# Nanobody mutations against 3-methyl-2-oxobutanoate hydroxymethyltransferase

An arginine on a β-strand was the landmark of this site on the Siphonobacter enzyme 3-methyl-2-oxobutanoate hydroxymethyltransferase. It hydrogen-bonded to the backbone of the nanobody's CDR3 loop, which lay across the neighboring strands and a helix. All structures and effects on binding described here were computed rather than measured, so they may be mistaken.

Target sequence: MKKIVLTSVLGLSIFSVQAQQTEESAIRAVVDRLFEGMAKKDTNLVRSVFHPSARLQSAFVNRQGQPLLLSQSIDAFVKAIGSIPSDTNIEERLTSCEIRVDDRLATAWAFYEFYANKESSHKGVDAFQFYKTDQGWKIIQLSDTRRK

Starting nanobody: QVQLVESGGGLVQAGGSLRLSCAASGLTFGNYVFAWFRRAPGKEREFVAAISWSDGDLWYADSVKGRFTISRDHAKNTVSLQMNSLRPEDTAVYYCAAIYQFLGTDDTGPSGWFSWGQGTRVTVSA

Numbering runs sequentially along each chain, without an antibody scheme. Each mutant was compared with the parent sequence, meaning the best design up to that point.

## CDR2 and CDR3 around the target's Arg63 loop

The first mutant, D57F + D106T, was predicted to impair binding severely. In the parent sequence, Asp57 of CDR2 rested against target Asn62, and the backbone of Asp106 in CDR3 hydrogen-bonded to target Arg63. The mutant could not be placed on the target with confidence. Removing negative charge near an arginine may have hurt, as may the bulky new ring, but the mutations were not separated.

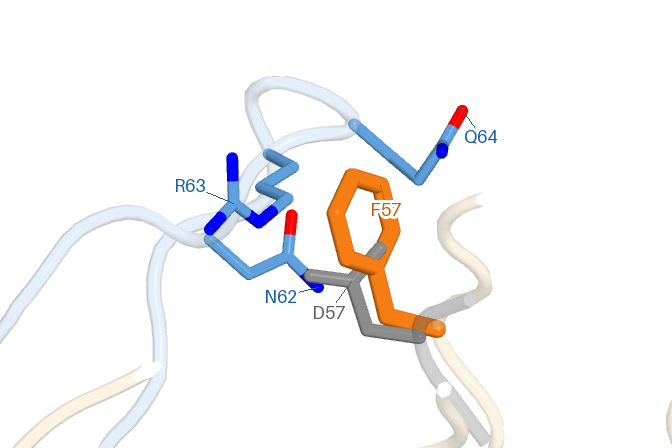
D57F overlaid on the parent pose, with the old side chain in gray, the new one in orange, and target Asn62, Arg63 and Gln64 in blue. These views use one predicted model apiece and draw its polar contacts as dashes; only those that persist from model to model count as bonds in the text.

D107L was computed to be strongly unfavorable. Asp107 in CDR3 only grazed target Lys148, yet with leucine there the complex had no reliable arrangement. So faint a contact hardly explains the loss, although a carboxylate can attract a lysine without packing tightly against it, and leucine cannot.

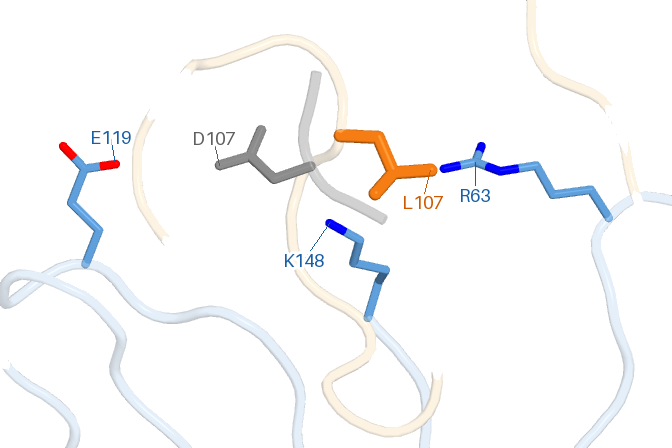
D107L superimposed on the parent pose, near target Arg63, Glu119 and Lys148.

The pair Y32N + D106S was predicted to be harmful. Tyr32 in CDR1 had brushed Ala80 and Ser83 on the target helix, while binder Asp106 had made its backbone bond to target Arg63. The mutant's placement was uncertain, which left open whether losing the aromatic ring or the charge mattered more.

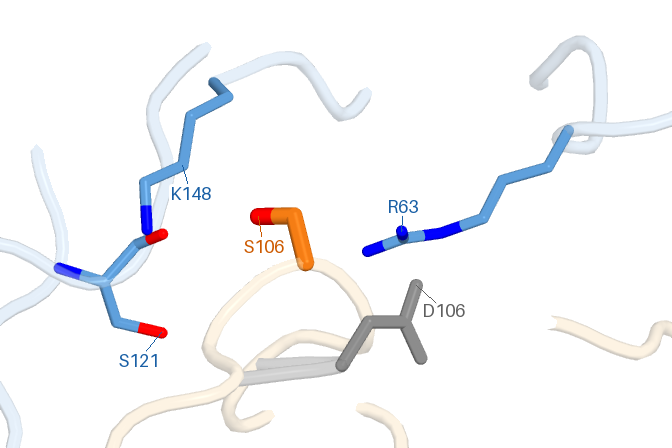
D106S with target Arg63, Ser121 and Lys148.

D55A + F114M was computed to be highly unfavorable. Asp55 in CDR2 had scarcely reached target Leu68, whereas the binder's Phe114, in CDR3, had nestled against target Ile84, Thr88 and Ile90. No dependable structure emerged for the mutant complex. Flexible methionine may cover that largely nonpolar patch less well than a flat ring, though D55A could also have contributed.

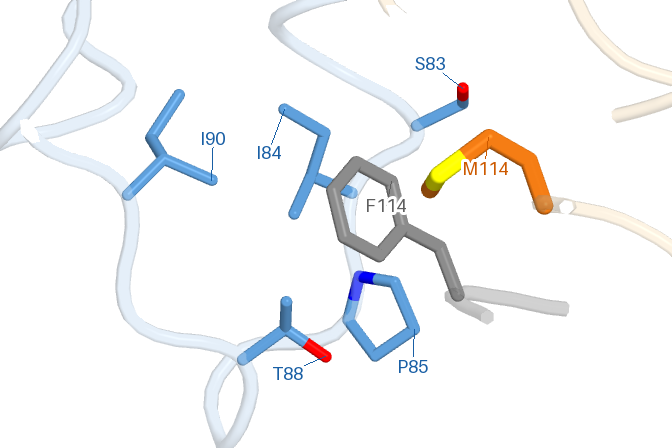
Binder F114M beside target Ile84, Pro85, Thr88 and Ile90.

G30N + D57S was predicted to improve binding, and both mutations entered the parent sequence. Gly30 in CDR1 had lightly touched target Gln72 and Ala76, and binder Asp57 had leaned on target Asn62. Neither replacement kept a steady contact. Elsewhere, binder Asn31 gained a hydrogen bond to target Gln72, while binder Gln1 left target Ser83 and binder Leu103 left target Ile81. The benefit may therefore have been indirect, through the way the loops settled, and neither mutation can take the credit alone.

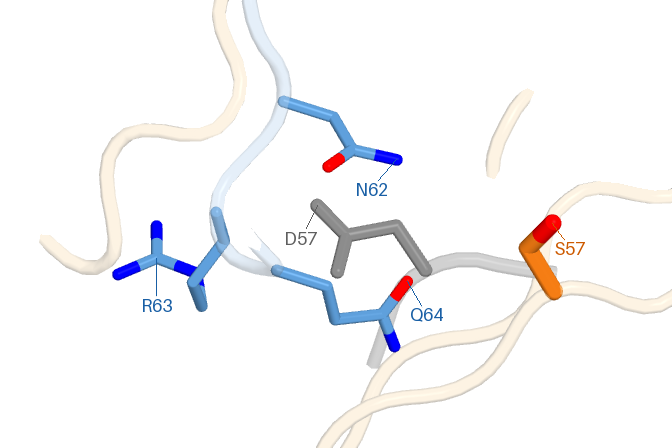
D57S next to target Asn62, Arg63 and Gln64.

D106Q was predicted to be harmless but no real help, so it was not kept. Binder Asp106 had both lain against target Arg63 and bonded to it through the backbone. Glutamine preserved those interactions and also reached target Asn62. A main-chain bond requires no particular side chain, and the negative charge here appeared dispensable.

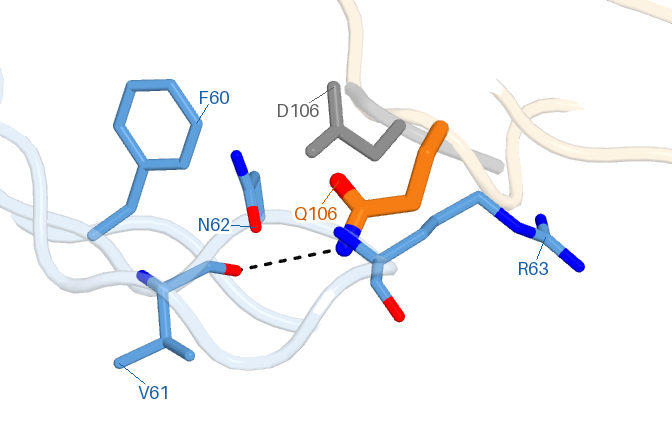
D106Q alongside target Phe60, Val61, Asn62 and Arg63.

At the same position, D106F was predicted to impair binding greatly. Where aspartate had held target Arg63, phenylalanine gave no trustworthy pose to inspect. Since neutral glutamine was tolerated, a rigid, bulky, nonpolar ring beside this polar loop seemed a likelier cause than the lost charge.

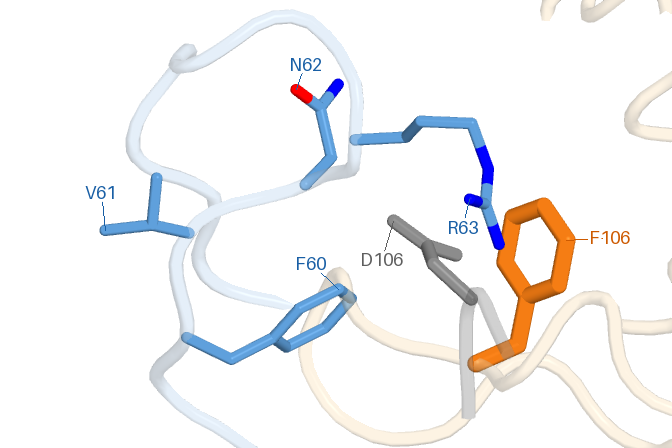
D106F laid onto the parent pose, with target Phe60 through Arg63.

## The helix face and its flanks

Y100D was computed to be very unfavorable. Tyr100 in CDR3 had hydrogen-bonded to target Gln72 and packed against Gln72, Phe77 and Ala80, spanning strand and helix. The aspartate mutant could not be positioned reliably. A short, charged side chain would probably leave that surface uncovered and be costly to strip of water beside the nonpolar helix residues.

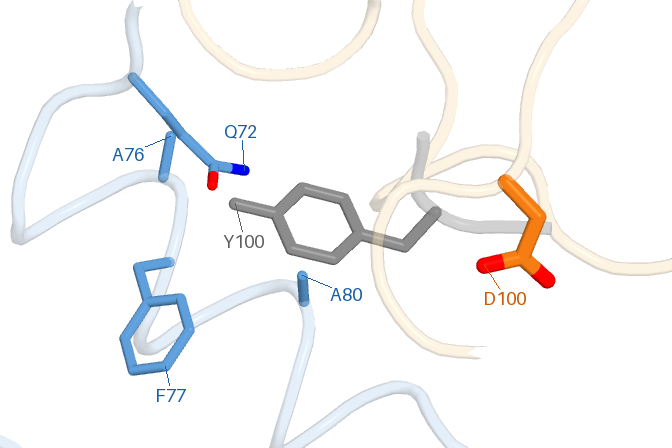
Y100D facing target Gln72, Ala76, Phe77 and Ala80.

Together, D107Y + G112N were predicted to be very harmful. In this parent sequence, binder Asp107 formed a salt bridge with target Lys148, and Gly112, further along CDR3, skimmed target Ser121. The mutant's contacts were too uncertain to read. As with D107L, losing the acid was a plausible cause, though replacing glycine might also have strained the loop.

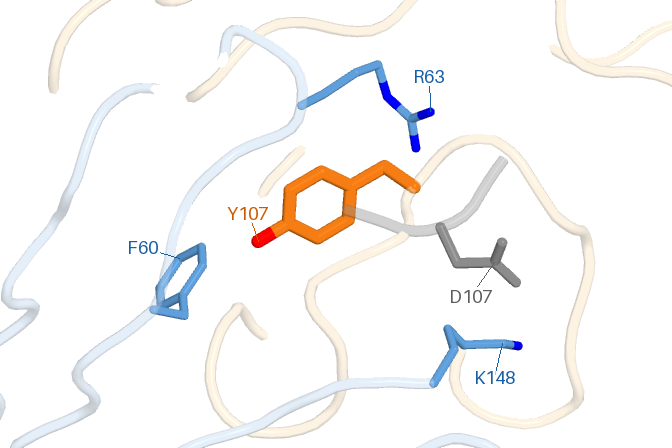
D107Y overlaid on the parent pose, among target Phe60, Arg63 and Lys148.

W59Y + Y100D was predicted to impair binding sharply. Trp59 in CDR2 had lain against target Arg63, a common pairing of an aromatic ring with arginine, and binder Tyr100 had covered target Gln72, Phe77 and Ala80. No convincing complex resulted. Because Y100D was already very damaging alone, this mutant said little about tyrosine at position 59.

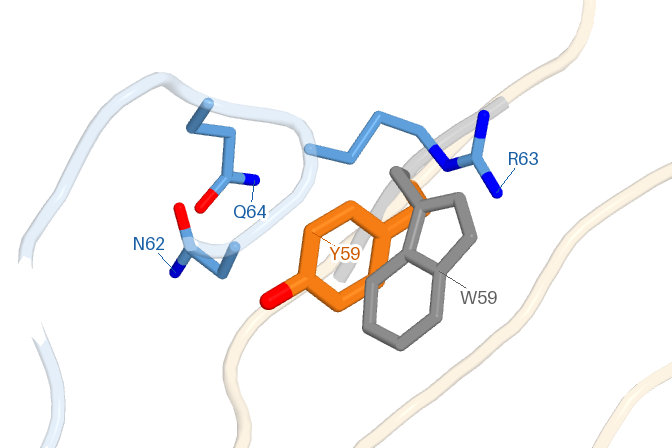
W59Y superimposed on the parent pose, by target Asn62, Arg63 and Gln64.

L58T + L103F was computed to be favorable and became the parent sequence. In CDR2, threonine kept the backbone hydrogen bond that Leu58 had made to target Gln64. In CDR3, Leu103 had packed only against the target's Phe114, whereas phenylalanine also reached target Ala80, Ile81 and Ile84. Binder Thr105 picked up a contact with target Lys148, and binder Asn31 lost its bond to target Gln72. Better filling of the hydrophobic pocket between helix and strand was the natural inference, although L103F was never tested alone.

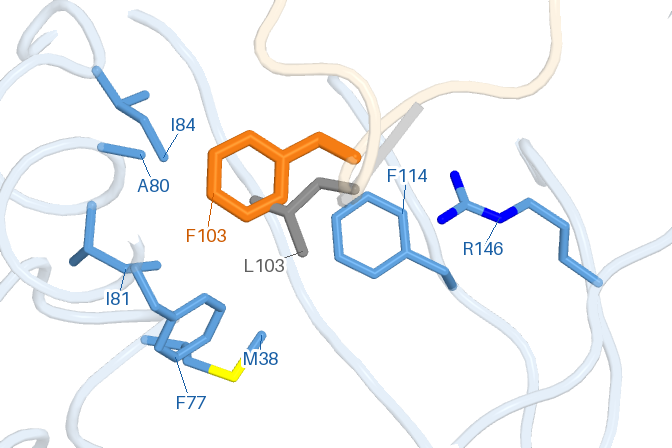
L103F among target Met38, Phe77, Ala80, Ile81, Ile84 and Phe114.

## The strands carrying target Glu119 and Arg146

G109R was predicted to improve binding greatly and was carried forward. Gly109 in CDR3 had made no lasting contact with the target. Arginine formed a salt bridge with target Glu119 and a hydrogen bond to the backbone of target Ser120. Its long side chain ends in a charged group rich in hydrogen-bond donors, which likely suited an acid lying beside accessible backbone. The bond from binder Asn31 to target Gln72 also returned, while binder Thr105 drew away from target Lys148.

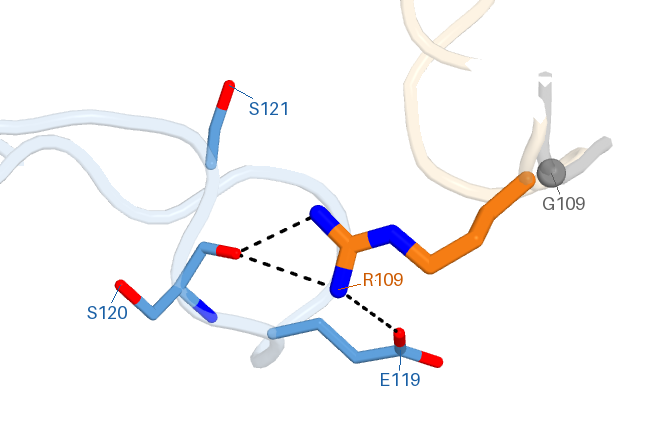
G109R with target Glu119, Ser120 and Ser121.

The T105W mutant was computed to be roughly neutral, and threonine stayed. Thr105 in CDR3 had only just reached target Arg146, while tryptophan spread over target Phe60, His122, Arg146 and Lys148. However, binder Asp106 lost its backbone bond to target Arg63. The added packing may have been offset by that disturbance next door, so a larger footprint brought no clear gain.

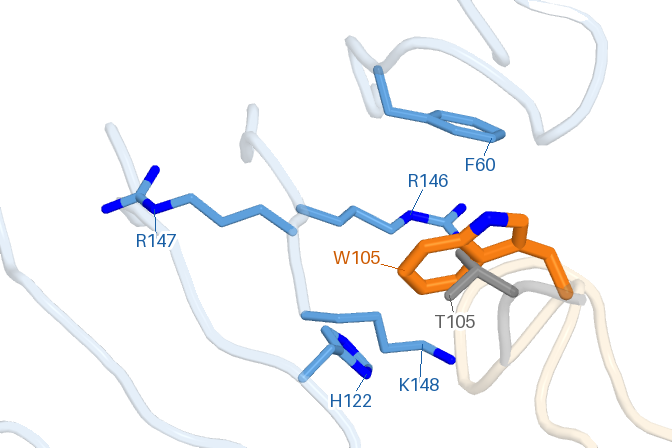
T105W amid target Phe60, His122, Arg146 and Lys148.

## The CDR3 aromatics and the polar rim

L27W + F103V was predicted to be severely harmful. Leu27 in CDR1 had no stable partner, and tryptophan there reached target Lys79 and Ser83. Binder Phe103, by then seated against target Phe77, Ile81, Ile84 and Phe114, shrank to a valine that touched only the last of these. Binder Asp106 also lost its backbone bond to target Arg63, while binder Asn31 gained a bond to the backbone of target Ser71. The new surface contacts probably could not repay a partly emptied pocket, though the mutations were not isolated.

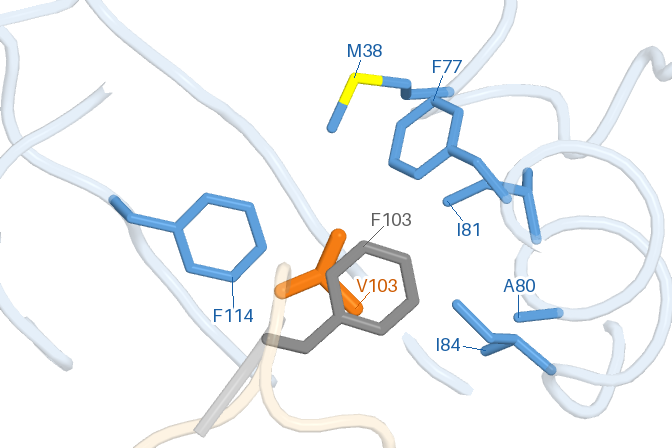
F103V surrounded by target Phe77, Ile81, Ile84 and Phe114.

Y100F + R109G was computed to be unfavorable. Phenylalanine retained tyrosine's packing against target Gln72, Phe77 and Ala80, but glycine gave up arginine's links to target Glu119 and Ser120. Binder Asn31 switched its hydrogen bond from target Gln72 to the backbone of Ser71, and binder Phe102 lost contact with that serine. Given the effect of G109R alone, its reversal likely drove the decline, and the value of the tyrosine hydroxyl remained unsettled.

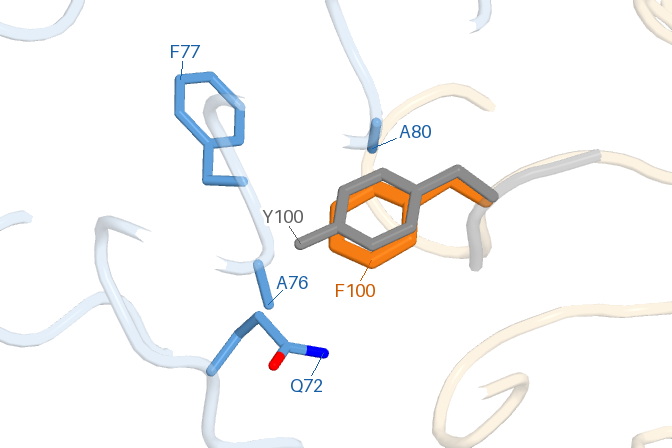
Y100F against target Gln72, Ala76, Phe77 and Ala80.

On its own, R109K was predicted to impair binding. Lysine kept the positive charge but merely grazed target Glu119, without arginine's salt bridge or its bond to the target Ser120 backbone. Binder Tyr32 gained a hydrogen bond to target Ser83 as binder Asn31 lost its bond to target Gln72. Charge alone was apparently insufficient, which pointed to arginine's reach and its broad guanidinium group.

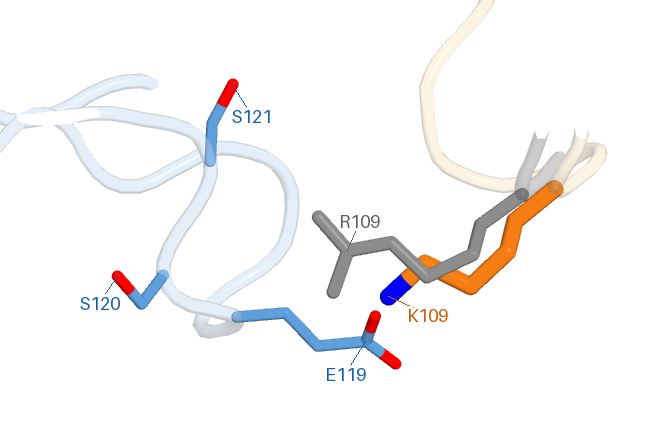
R109K near target Glu119, Ser120 and Ser121.

The combination F102L + F114D was computed to be strongly unfavorable. Phe102 in CDR3 had lain across target strand residues Leu56, Gln57, Ser58, Leu70, Ser71 and Gln72, with its backbone bonded to target Arg146. The binder's Phe114 had covered target Ile84, Thr88, Ile90 and Ala116. The mutant had no well-defined placement. A smaller side chain on the strands, a charge on a greasy patch, or both could have been responsible.

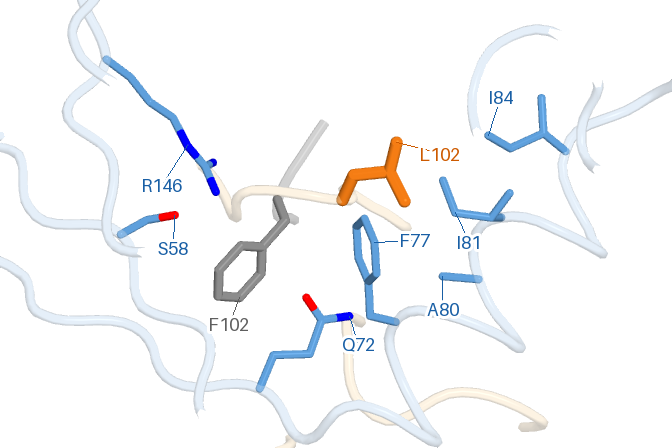
F102L with target Ser58, Gln72, Phe77 and Arg146.

## The whole interface

The best design overall carried G30N + D57S + L58T + L103F + G109R, a combination predicted to improve binding greatly over the starting nanobody.

Final sequence: QVQLVESGGGLVQAGGSLRLSCAASGLTFNNYVFAWFRRAPGKEREFVAAISWSDGSTWYADSVKGRFTISRDHAKNTVSLQMNSLRPEDTAVYYCAAIYQFFGTDDTRPSGWFSWGQGTRVTVSA

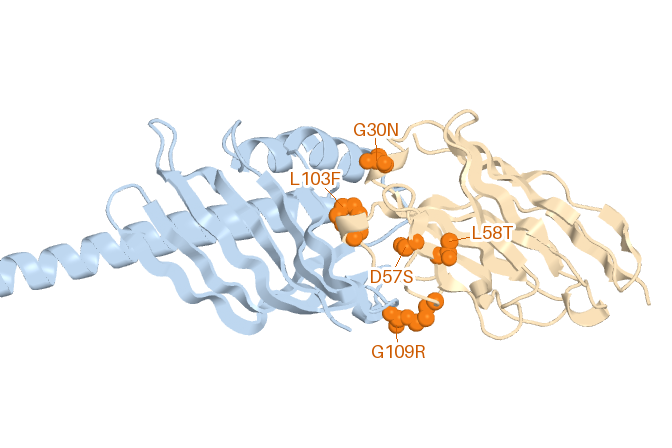
The whole final complex, with the target in pale blue, the binder in pale orange, and side chains that differ from the start as orange spheres.

The predictions favored a binder with an aromatic CDR3 core. Tyr100 lay against the target helix, Phe102 crossed the strands, Phe103 filled the pocket by target Ile81, and binder Phe114 covered the patch around target Ile90. The evidence for positions 102, 103 and 114 came from paired mutations, so their individual shares remained uncertain. Backbone hydrogen bonds from binder Gln101, Phe102 and Gly104 tied this core to target Arg146.

Around it, the predictions favored specific polar partners, most clearly arginine at binder position 109 for target Glu119 and Ser120, and aspartate at 107 near target Lys148. Position 106 accepted aspartate or glutamine beside target Arg63. Binder Thr58 and Trp59 held that same target loop, binder Asn31 bonded to target Gln72, and binder Ser111 bonded to target Asn117 and Glu119.

On this computed evidence, the changes to avoid were small or charged replacements for the core rings, phenylalanine at 106, bulky uncharged residues at 107, and lysine or glycine at 109. Extra bulk at 105 offered no expected gain. The favored design kept the nonpolar pockets filled and matched the rim in both charge and reach.